# A nanobody against the addiction module toxin RelE

## The covered surface

The nanobody covered a surface of the bacterial toxin RelE made of an N-terminal strand and a neighbouring helical face, with charged and hydrophobic side chains on both. Nothing was tested at the bench: all structures and all effects on binding were computed predictions.

Target sequence: MRFEFKPSFDRSVKALHGEEKEEIKKIAIQAIDILSQDRLMHKGIGLKRLKGSFWEIRKGLKARVLFKWEGDLVEFILAGDHNDVKRYIKAI

Starting nanobody: QLQLVESGGGLVQAGGSLRLSCTASGSTDDMGWFRQGPGKEREFVAYIFADDGSTYYADSVKGRFTISRDNAKNTLYLQMNSLKSEDTAVYYCAAVDPLNGYRLVWGKGTRVTVSS

The two are predicted to dock like this:
């Protein structure tokens, strides 16, 4: 399993602060852990397919990580909330 | 391209300590440690983010393990204290390669065996 962190992801994480940034960092680490194991279910983290090869990992009501998953490649695209992810998906 | 070489693994008694090292052949962004125990899947251990140096640990190792890095030596460390038999695993270094698409790169691992 290969992982890439796109510049858009780095920018979106940099724009976060406090507890939200901490949760997003935890989600990113957990995504590496889960997707390296080829498992789709882990406690406290939700994995959802959105459109085509685009997926989100979520924790609670607010934190979302958007990634593109094709074959053995995972590209981290965006970190934010539900609206940030929804806006990105609408624009593609 | 970017290569990671782990060292410091070995046999240690329960309750003992061990320090792992991971030397990178070039520039790294984020870095971390993962492990794979016998008959188990690879699992997260510890991670350090390059942007602010923040550290994160798996619940099973919190308070016992400490991740750190020396950017001048391109070296990542894992100090493991109060070792338990369930810590027996191959420990893998991981690092984000900023010069090759920010890909996560893995080392070949170093074996840690904790005996009772």
């Amino acid at each position: 399993m290969r992982f890439e962190f796109k510049p858009s992801f780095d920018r979106s994480v940099k724009a976060l602060h406090g507890e939200e940034k901490e949760e997003i960092k935890k989600i990113a680490i957990q995504a590496i852990d889960i997707l390296s194991q080829d498992r789709l279910m882990h406690k406290g983290i939700g994995l959802k397919r959105l459109k085509g090869s685009f997926w989100e990992i979520r924790k609670g009501l607010k934190a979302r990580v958007l990634f593109k998953w094709e074959g053995d490649l995972v590209e981290f695209i965006l970190a934010g909330d539900h609206n940030d992810v929804k806006r990105y998906i609408k624009a593609i | 391209q970017l290569q990671l070489v782990e060292s410091g693994g070995g046999l240690v008694q329960a309750g003992g300590s061990l320090r792992l090292s991971c030397t990178a052949s070039g520039s790294t962004d984020d870095m971390g440690w993962f492990r794979q125990g016998p008959g188990k899947e690879r699992e997260f251990v510890a991670y350090i983010f390059a942007d602010d140096g923040s550290t994160y640990y798996a619940d099973s190792v919190k308070g016992r393990f400490t991740i750190s890095r020396d950017n001048a030596k391109n070296t990542l460390y894992l100090q493991m204290n109060s070792l338990k038999s369930e810590d027996t695993a191959v420990y893998y270094c991981a690092a984000v390669d900023p010069l090759n698409g920010y890909r996560l790169v893995w080392g070949k691992g170093t074996r840690v065996t904790v005996s009772s």

Residues are numbered sequentially along each chain, not by an antibody scheme. In the starting model, binder Y47, F49 and Y56 lay against target I29 on the helix, and binder D51 and D52 faced the lysines nearby. Binder F34 and W106 touched target I32 farther along, while the nanobody's CDR3 loop ran beside the target strand at F3 to F5. Each variant was made from the best design so far, called the current lead, and compared with it.

## The target's lysines and the surroundings of F5

Honestly, the F49Y variant looked like a large step backward in predicted binding. Binder F49 had rested against target K25 and I29, and with tyrosine there the model gave no reliable placement for the nanobody. Tyrosine adds only a hydroxyl, so the tip of the ring may have had no room or hydrogen-bonding partner for it. The starting design remained the current lead.

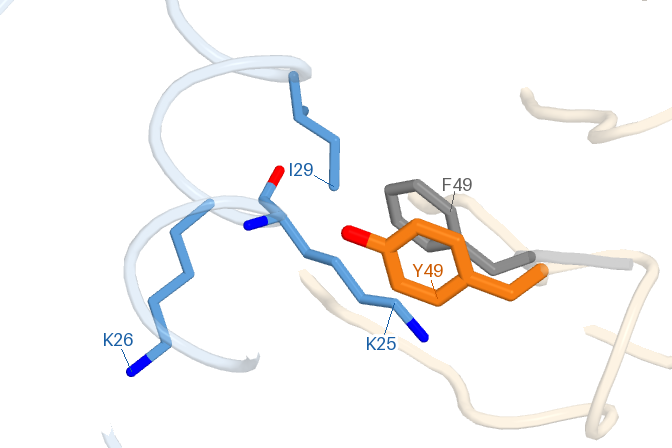
F49Y laid onto the earlier design's pose, with the old side chain in gray, the new one in orange and target K25, K26 and I29 in blue. Each close-up shows one of several predicted models, with close polar atoms joined by dashes; a bond that most other predictions lack is treated as absent in the text.

The predicted interface for Y102L was likely about as good as that of the current lead, and the change was not kept. Binder Y102 had leaned on target F5 and shared a backbone-to-backbone hydrogen bond with it. Leucine preserved both contacts and also reached target P7. Elsewhere, binder E41 lost its salt bridge to target R39, and binder D29 came near the like-charged target D10. The aromatic ring seemed dispensable, plausibly because a main-chain bond does not require a particular side chain.

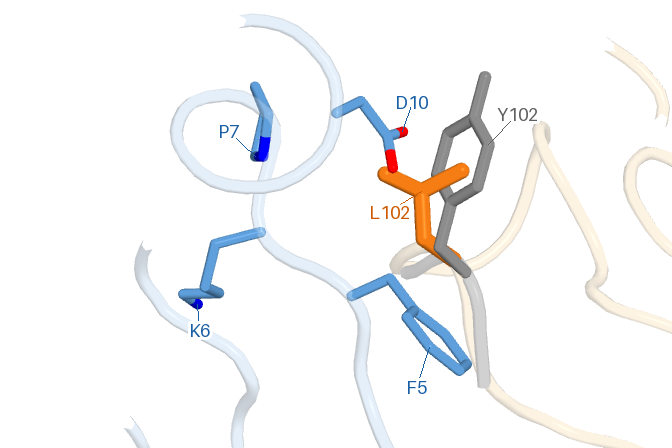
Y102L beside target F5, K6, P7 and D10.

The computed affinity of the D51N variant, set against the current lead, came out far behind. Binder D51 had formed salt bridges with both target K21 and K25, whereas the variant had no dependable binding pose. Asparagine is nearly the same size and shape as aspartate but neutral, which suggested that the negative charge was what these two lysines needed.

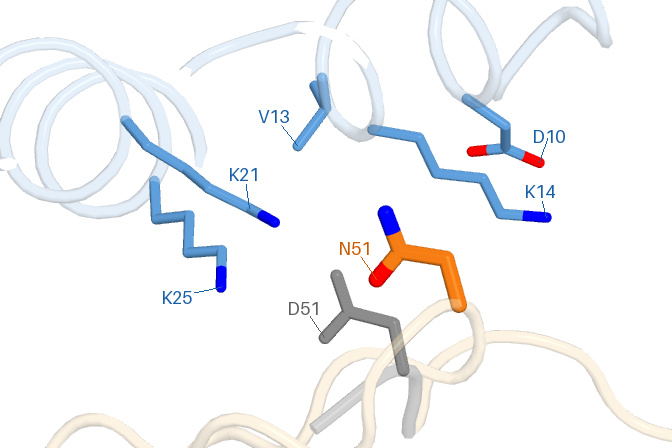
D51N with target D10, V13, K14, K21 and K25.

V96I was predicted to weaken binding severely. Binder V96 had sat against the ring of target F5, and the isoleucine variant could not be positioned with confidence. Both side chains are hydrophobic and branched, so a likely reading was that the space was too snug for one more carbon.

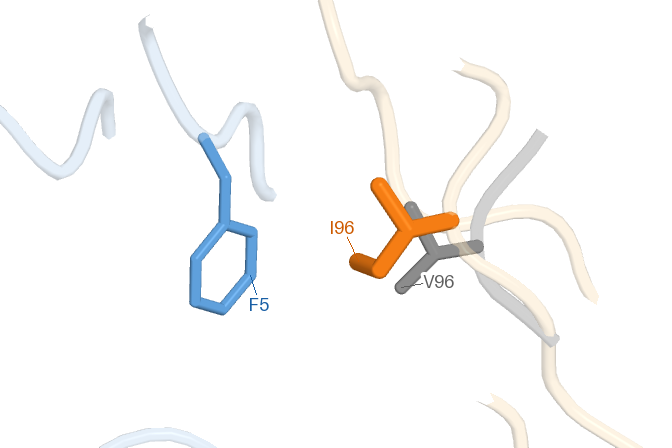
V96I next to target F5.

Versus the current lead, the D29S variant was predicted to be the stronger binder, and it became the new lead. Neither aspartate nor serine at binder position 29 held a steady contact with the target, so direct contacts did not explain the gain. The one new contact was elsewhere, between binder Y102 and target P7. Removing a negative charge may have eased repulsion from target D10, which binder D29 had approached in the Y102L model, but this was only an inference.

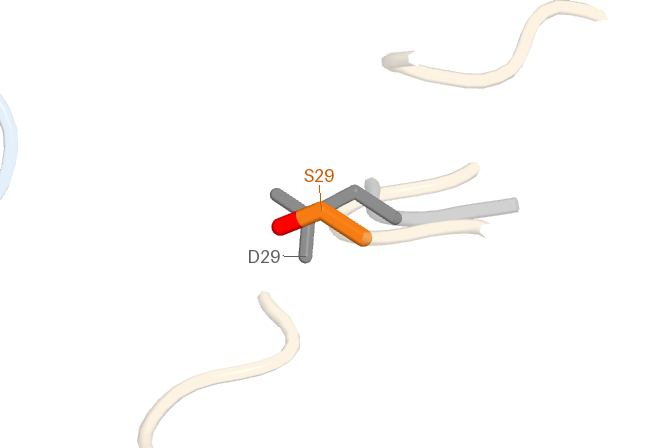
D29S on the binder, with no target residue close enough to be drawn.

Modelling V96D suggested much poorer binding to the target. Valine had given target F5 a nonpolar neighbour, and with aspartate no trustworthy complex emerged. Burying a carboxylate against a phenyl ring costs it water and offers little in return. Taken with V96I, this implied that binder position 96 needed a side chain both small and hydrophobic.

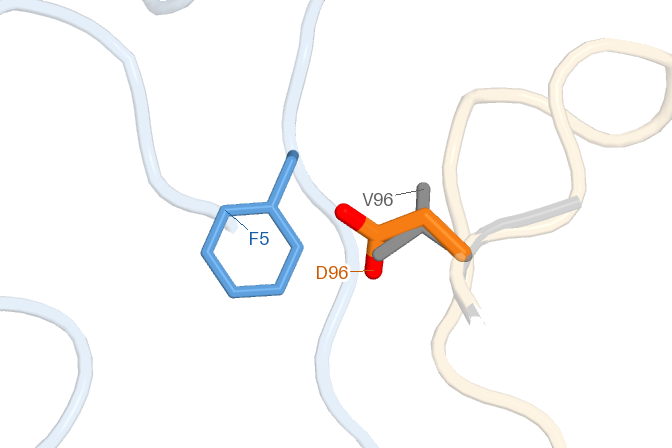
V96D laid onto the earlier design's pose, beside target F5.

## Target I29 and the paired strand

The Y47R variant frankly looked like a major setback in the predictions. Binder Y47 had covered part of target I29, and the arginine variant had no convincing docked position. The change put a flexible, charged chain where a flat ring had met a hydrophobic residue. Its positive charge may also have been unwelcome near target K25 and K26.

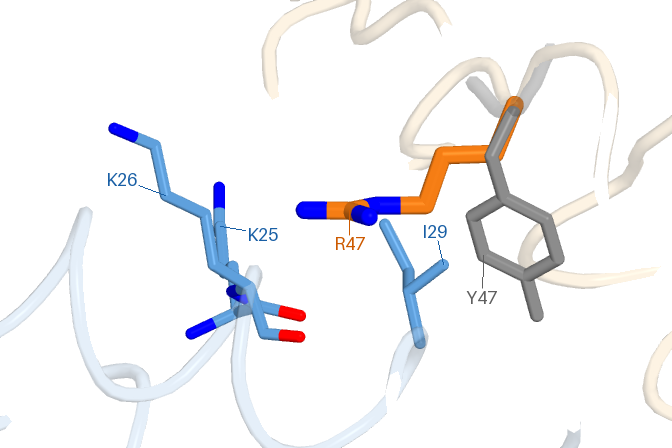
Y47R laid onto the earlier design's pose, with target K25, K26 and I29.

For R103E, the modelled interface was likely better than that of the current lead, and the change was carried forward alongside D29S. Binder R103 had made a salt bridge with target E4 in the starting design, at the price of lying near the positive target R2, but in the current lead it merely rested against E4. Glutamate touched both target residues and formed a salt bridge with R2. It also sat close to the negative charge of E4, so the new pairing apparently outweighed that repulsion.

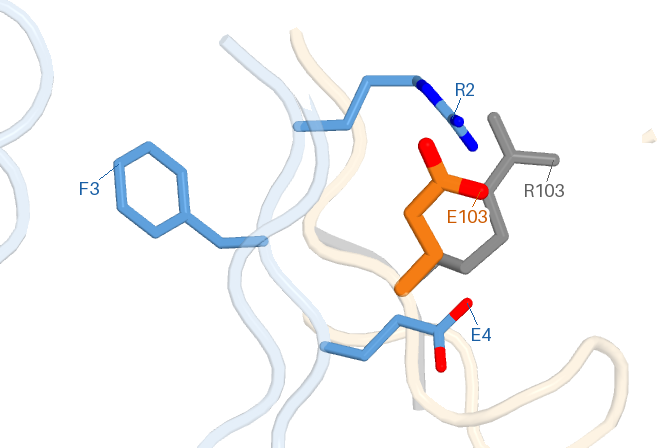
R103E alongside target R2, F3 and E4.

Set against the current lead, the predicted affinity of Y47L fell far short. Binder Y47 had been in contact with target I29, and the leucine variant gave no pose firm enough to interpret. Leucine is uncharged and normally a reasonable partner for isoleucine, so charge could not account for both losses at this position. The breadth and rigidity of the tyrosine side chain, missing from arginine and leucine alike, offered a better explanation.

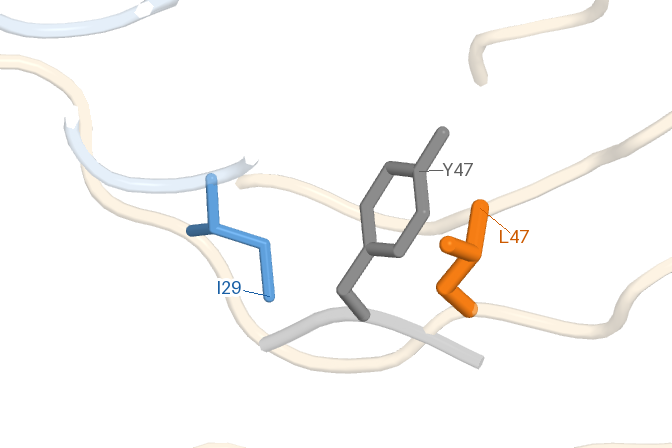
Y47L facing target I29.

L104F weakened predicted binding and was set aside. Binder L104 had bonded backbone to backbone with target F3 while its side chain nestled against target F3 and I32. Phenylalanine kept all of this and added target F5. Elsewhere, binder Y56 lost its hydrogen bond to target E22, and the charge of binder E103 no longer lay close to that of target E4. The larger ring may have nudged the interface out of its best fit, so touching more of the target brought no net benefit.

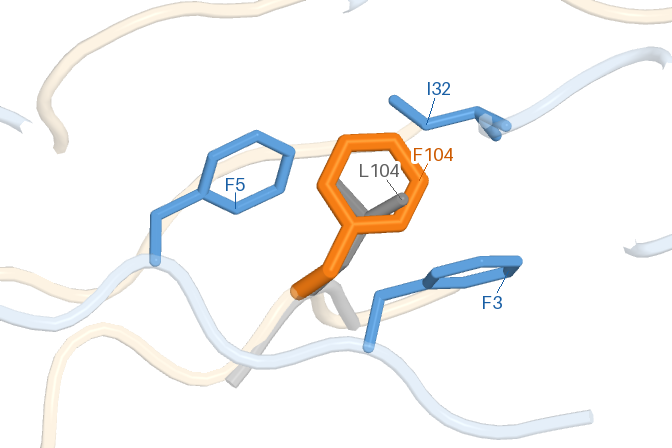
L104F among target F3, F5 and I32.

## The helical face around target K25

Versus the current lead, the Y56E variant was expected to be a far weaker binder. Binder Y56 had stretched across target E22, K25, K26 and I29 and hydrogen-bonded to E22. With glutamate, the nanobody's position became uncertain. Although lysines were within reach, the change gave up a broad ring and probably brought a negative charge close to target E22.

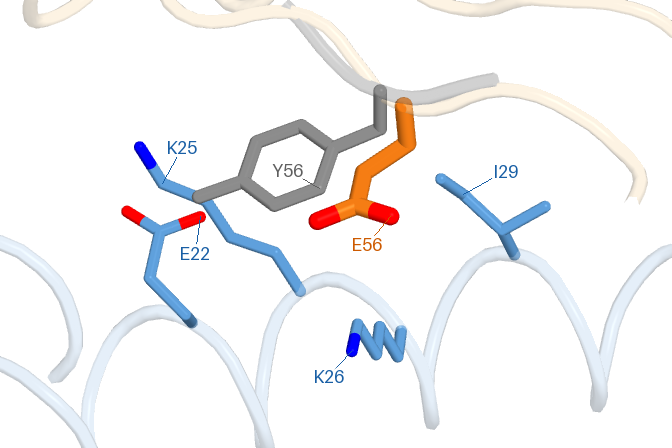
Y56E with target E22, K25, K26 and I29.

Modelling Y56H pointed to poorer binding, though the drop was smaller than with glutamate. Histidine retained the hydrogen bond to target E22 and the contact with I29, but no longer lay against target E22, K25 or K26 as tyrosine had. The hydrogen bond alone therefore seemed insufficient. Both variants at binder position 56 fitted the idea that tyrosine's wide coverage of the helix mattered.

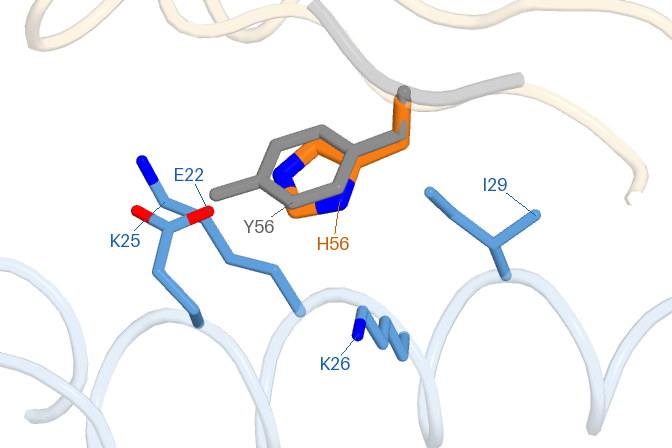
Y56H against target E22, K25, K26 and I29.

F49E honestly looked like a long step backward for computed binding. The ring of binder F49 had lain on target K25 and I29, and the glutamate variant yielded no credible arrangement of the two proteins. An acid might in principle pair with the lysine, but it probably could not replace the nonpolar surface that met the isoleucine and the lysine's hydrocarbon stem.

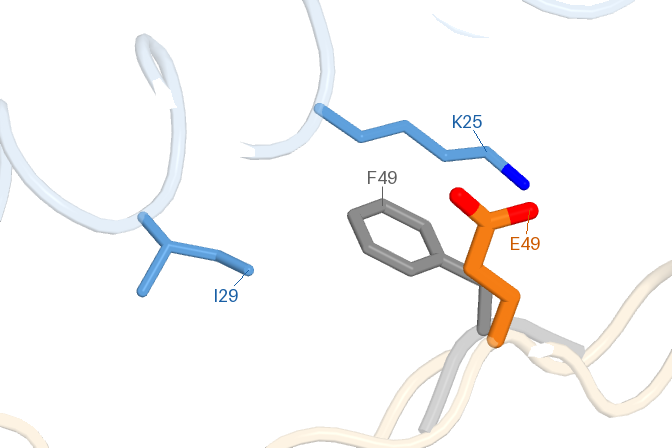
F49E laid onto the earlier design's pose, near target K25 and I29.

The predicted interface for D52M was likely far worse than that of the current lead. Binder D52 had formed a salt bridge with target K25, whereas methionine touched target V13 in a shifted pose. Binder F49 now met target F5, binder Y102 gained a backbone hydrogen bond with target F3, and binder D51 came near the like-charged target D10. Along the helix, binder F34 lost contact with target I32, binder E41 left target Q37, and binder F44 lost its backbone hydrogen bond to target D33. The salt bridge appeared to help hold the whole nanobody in register.

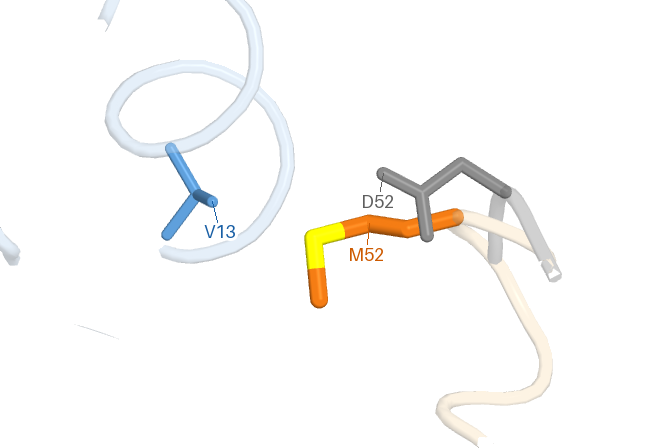
D52M with the old binder laid onto the new pose, beside target V13.

In predicted affinity, the F49N variant came out far behind the current lead. Where binder F49 had covered target K25 and I29, the small polar amide left the binding mode unresolved. Tyrosine, glutamate and asparagine differ in size and charge, but each adds polarity, suggesting that this site favored a purely nonpolar ring.

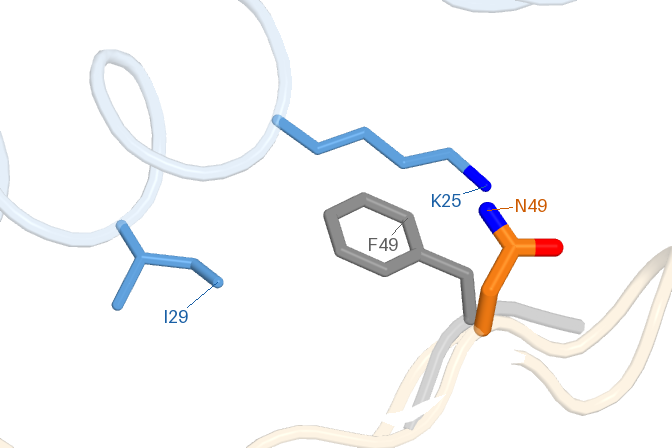
F49N laid onto the earlier design's pose, with target K25 and I29.

## The strand at target F5

Y102R improved predicted binding and was kept. Like tyrosine, arginine at binder position 102 paired its backbone with target F5 and lay against target F5 and P7. It added another hydrogen bond to the F5 backbone and a salt bridge with target D10. Leucine, tried on the starting design, had offered similar packing without a gain, so the new polar contacts were the likely source of the improvement.

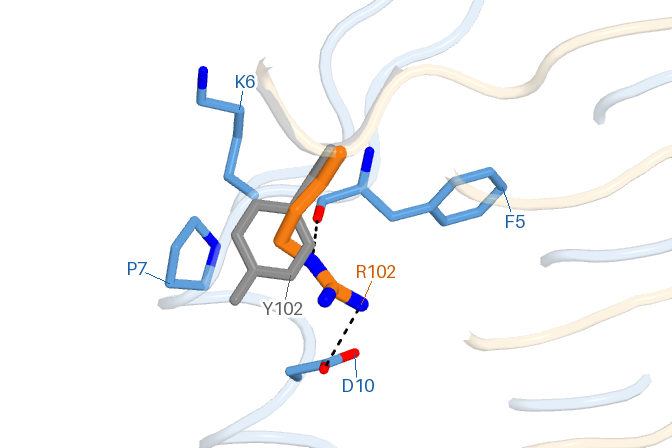
Y102R beside target F5, K6, P7 and D10.

## The whole interface

The best design carried D29S, R103E and Y102R. It was predicted to bind far better than the starting nanobody, and its interface was modelled with confidence.

Final nanobody: QLQLVESGGGLVQAGGSLRLSCTASGSTSDMGWFRQGPGKEREFVAYIFADDGSTYYADSVKGRFTISRDNAKNTLYLQMNSLKSEDTAVYYCAAVDPLNGRELVWGKGTRVTVSS

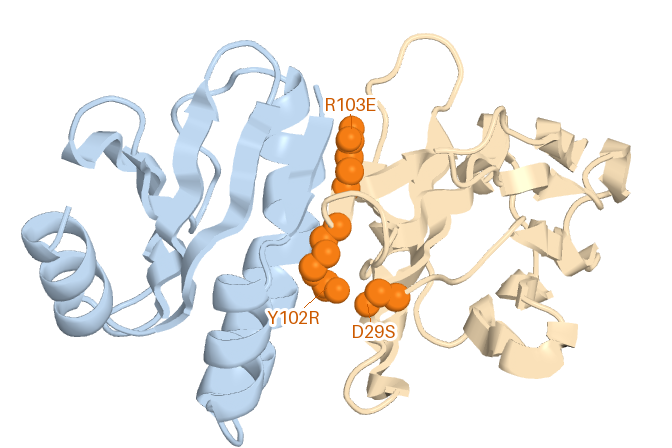
The whole final complex, with the target in pale blue, the binder in pale orange and the side chains that differ from the start as orange spheres.

On the helix, the predictions favored aromatic cover for target I29 from binder Y47, F49 and Y56, together with acids at binder positions 51 and 52 to meet target K21 and K25. Binder F34, F44 and W106 extended the contact around target I32 and D33, but they were never varied.

Along the strand, the predictions favored backbone pairing through binder positions 102 and 104, with a compact valine at 96 and a leucine at 104 against the target's phenylalanines. They also favored matched charges, binder R102 with target D10 and binder E103 with target R2, and a neutral serine over aspartate at binder position 29.

The changes to avoid, by these predictions, were adding polarity at binder position 49, giving up the tyrosine ring at 47 or 56, removing the charge at 51 or 52, placing an acid at 96, and enlarging the hydrophobic side chain at 96 or 104.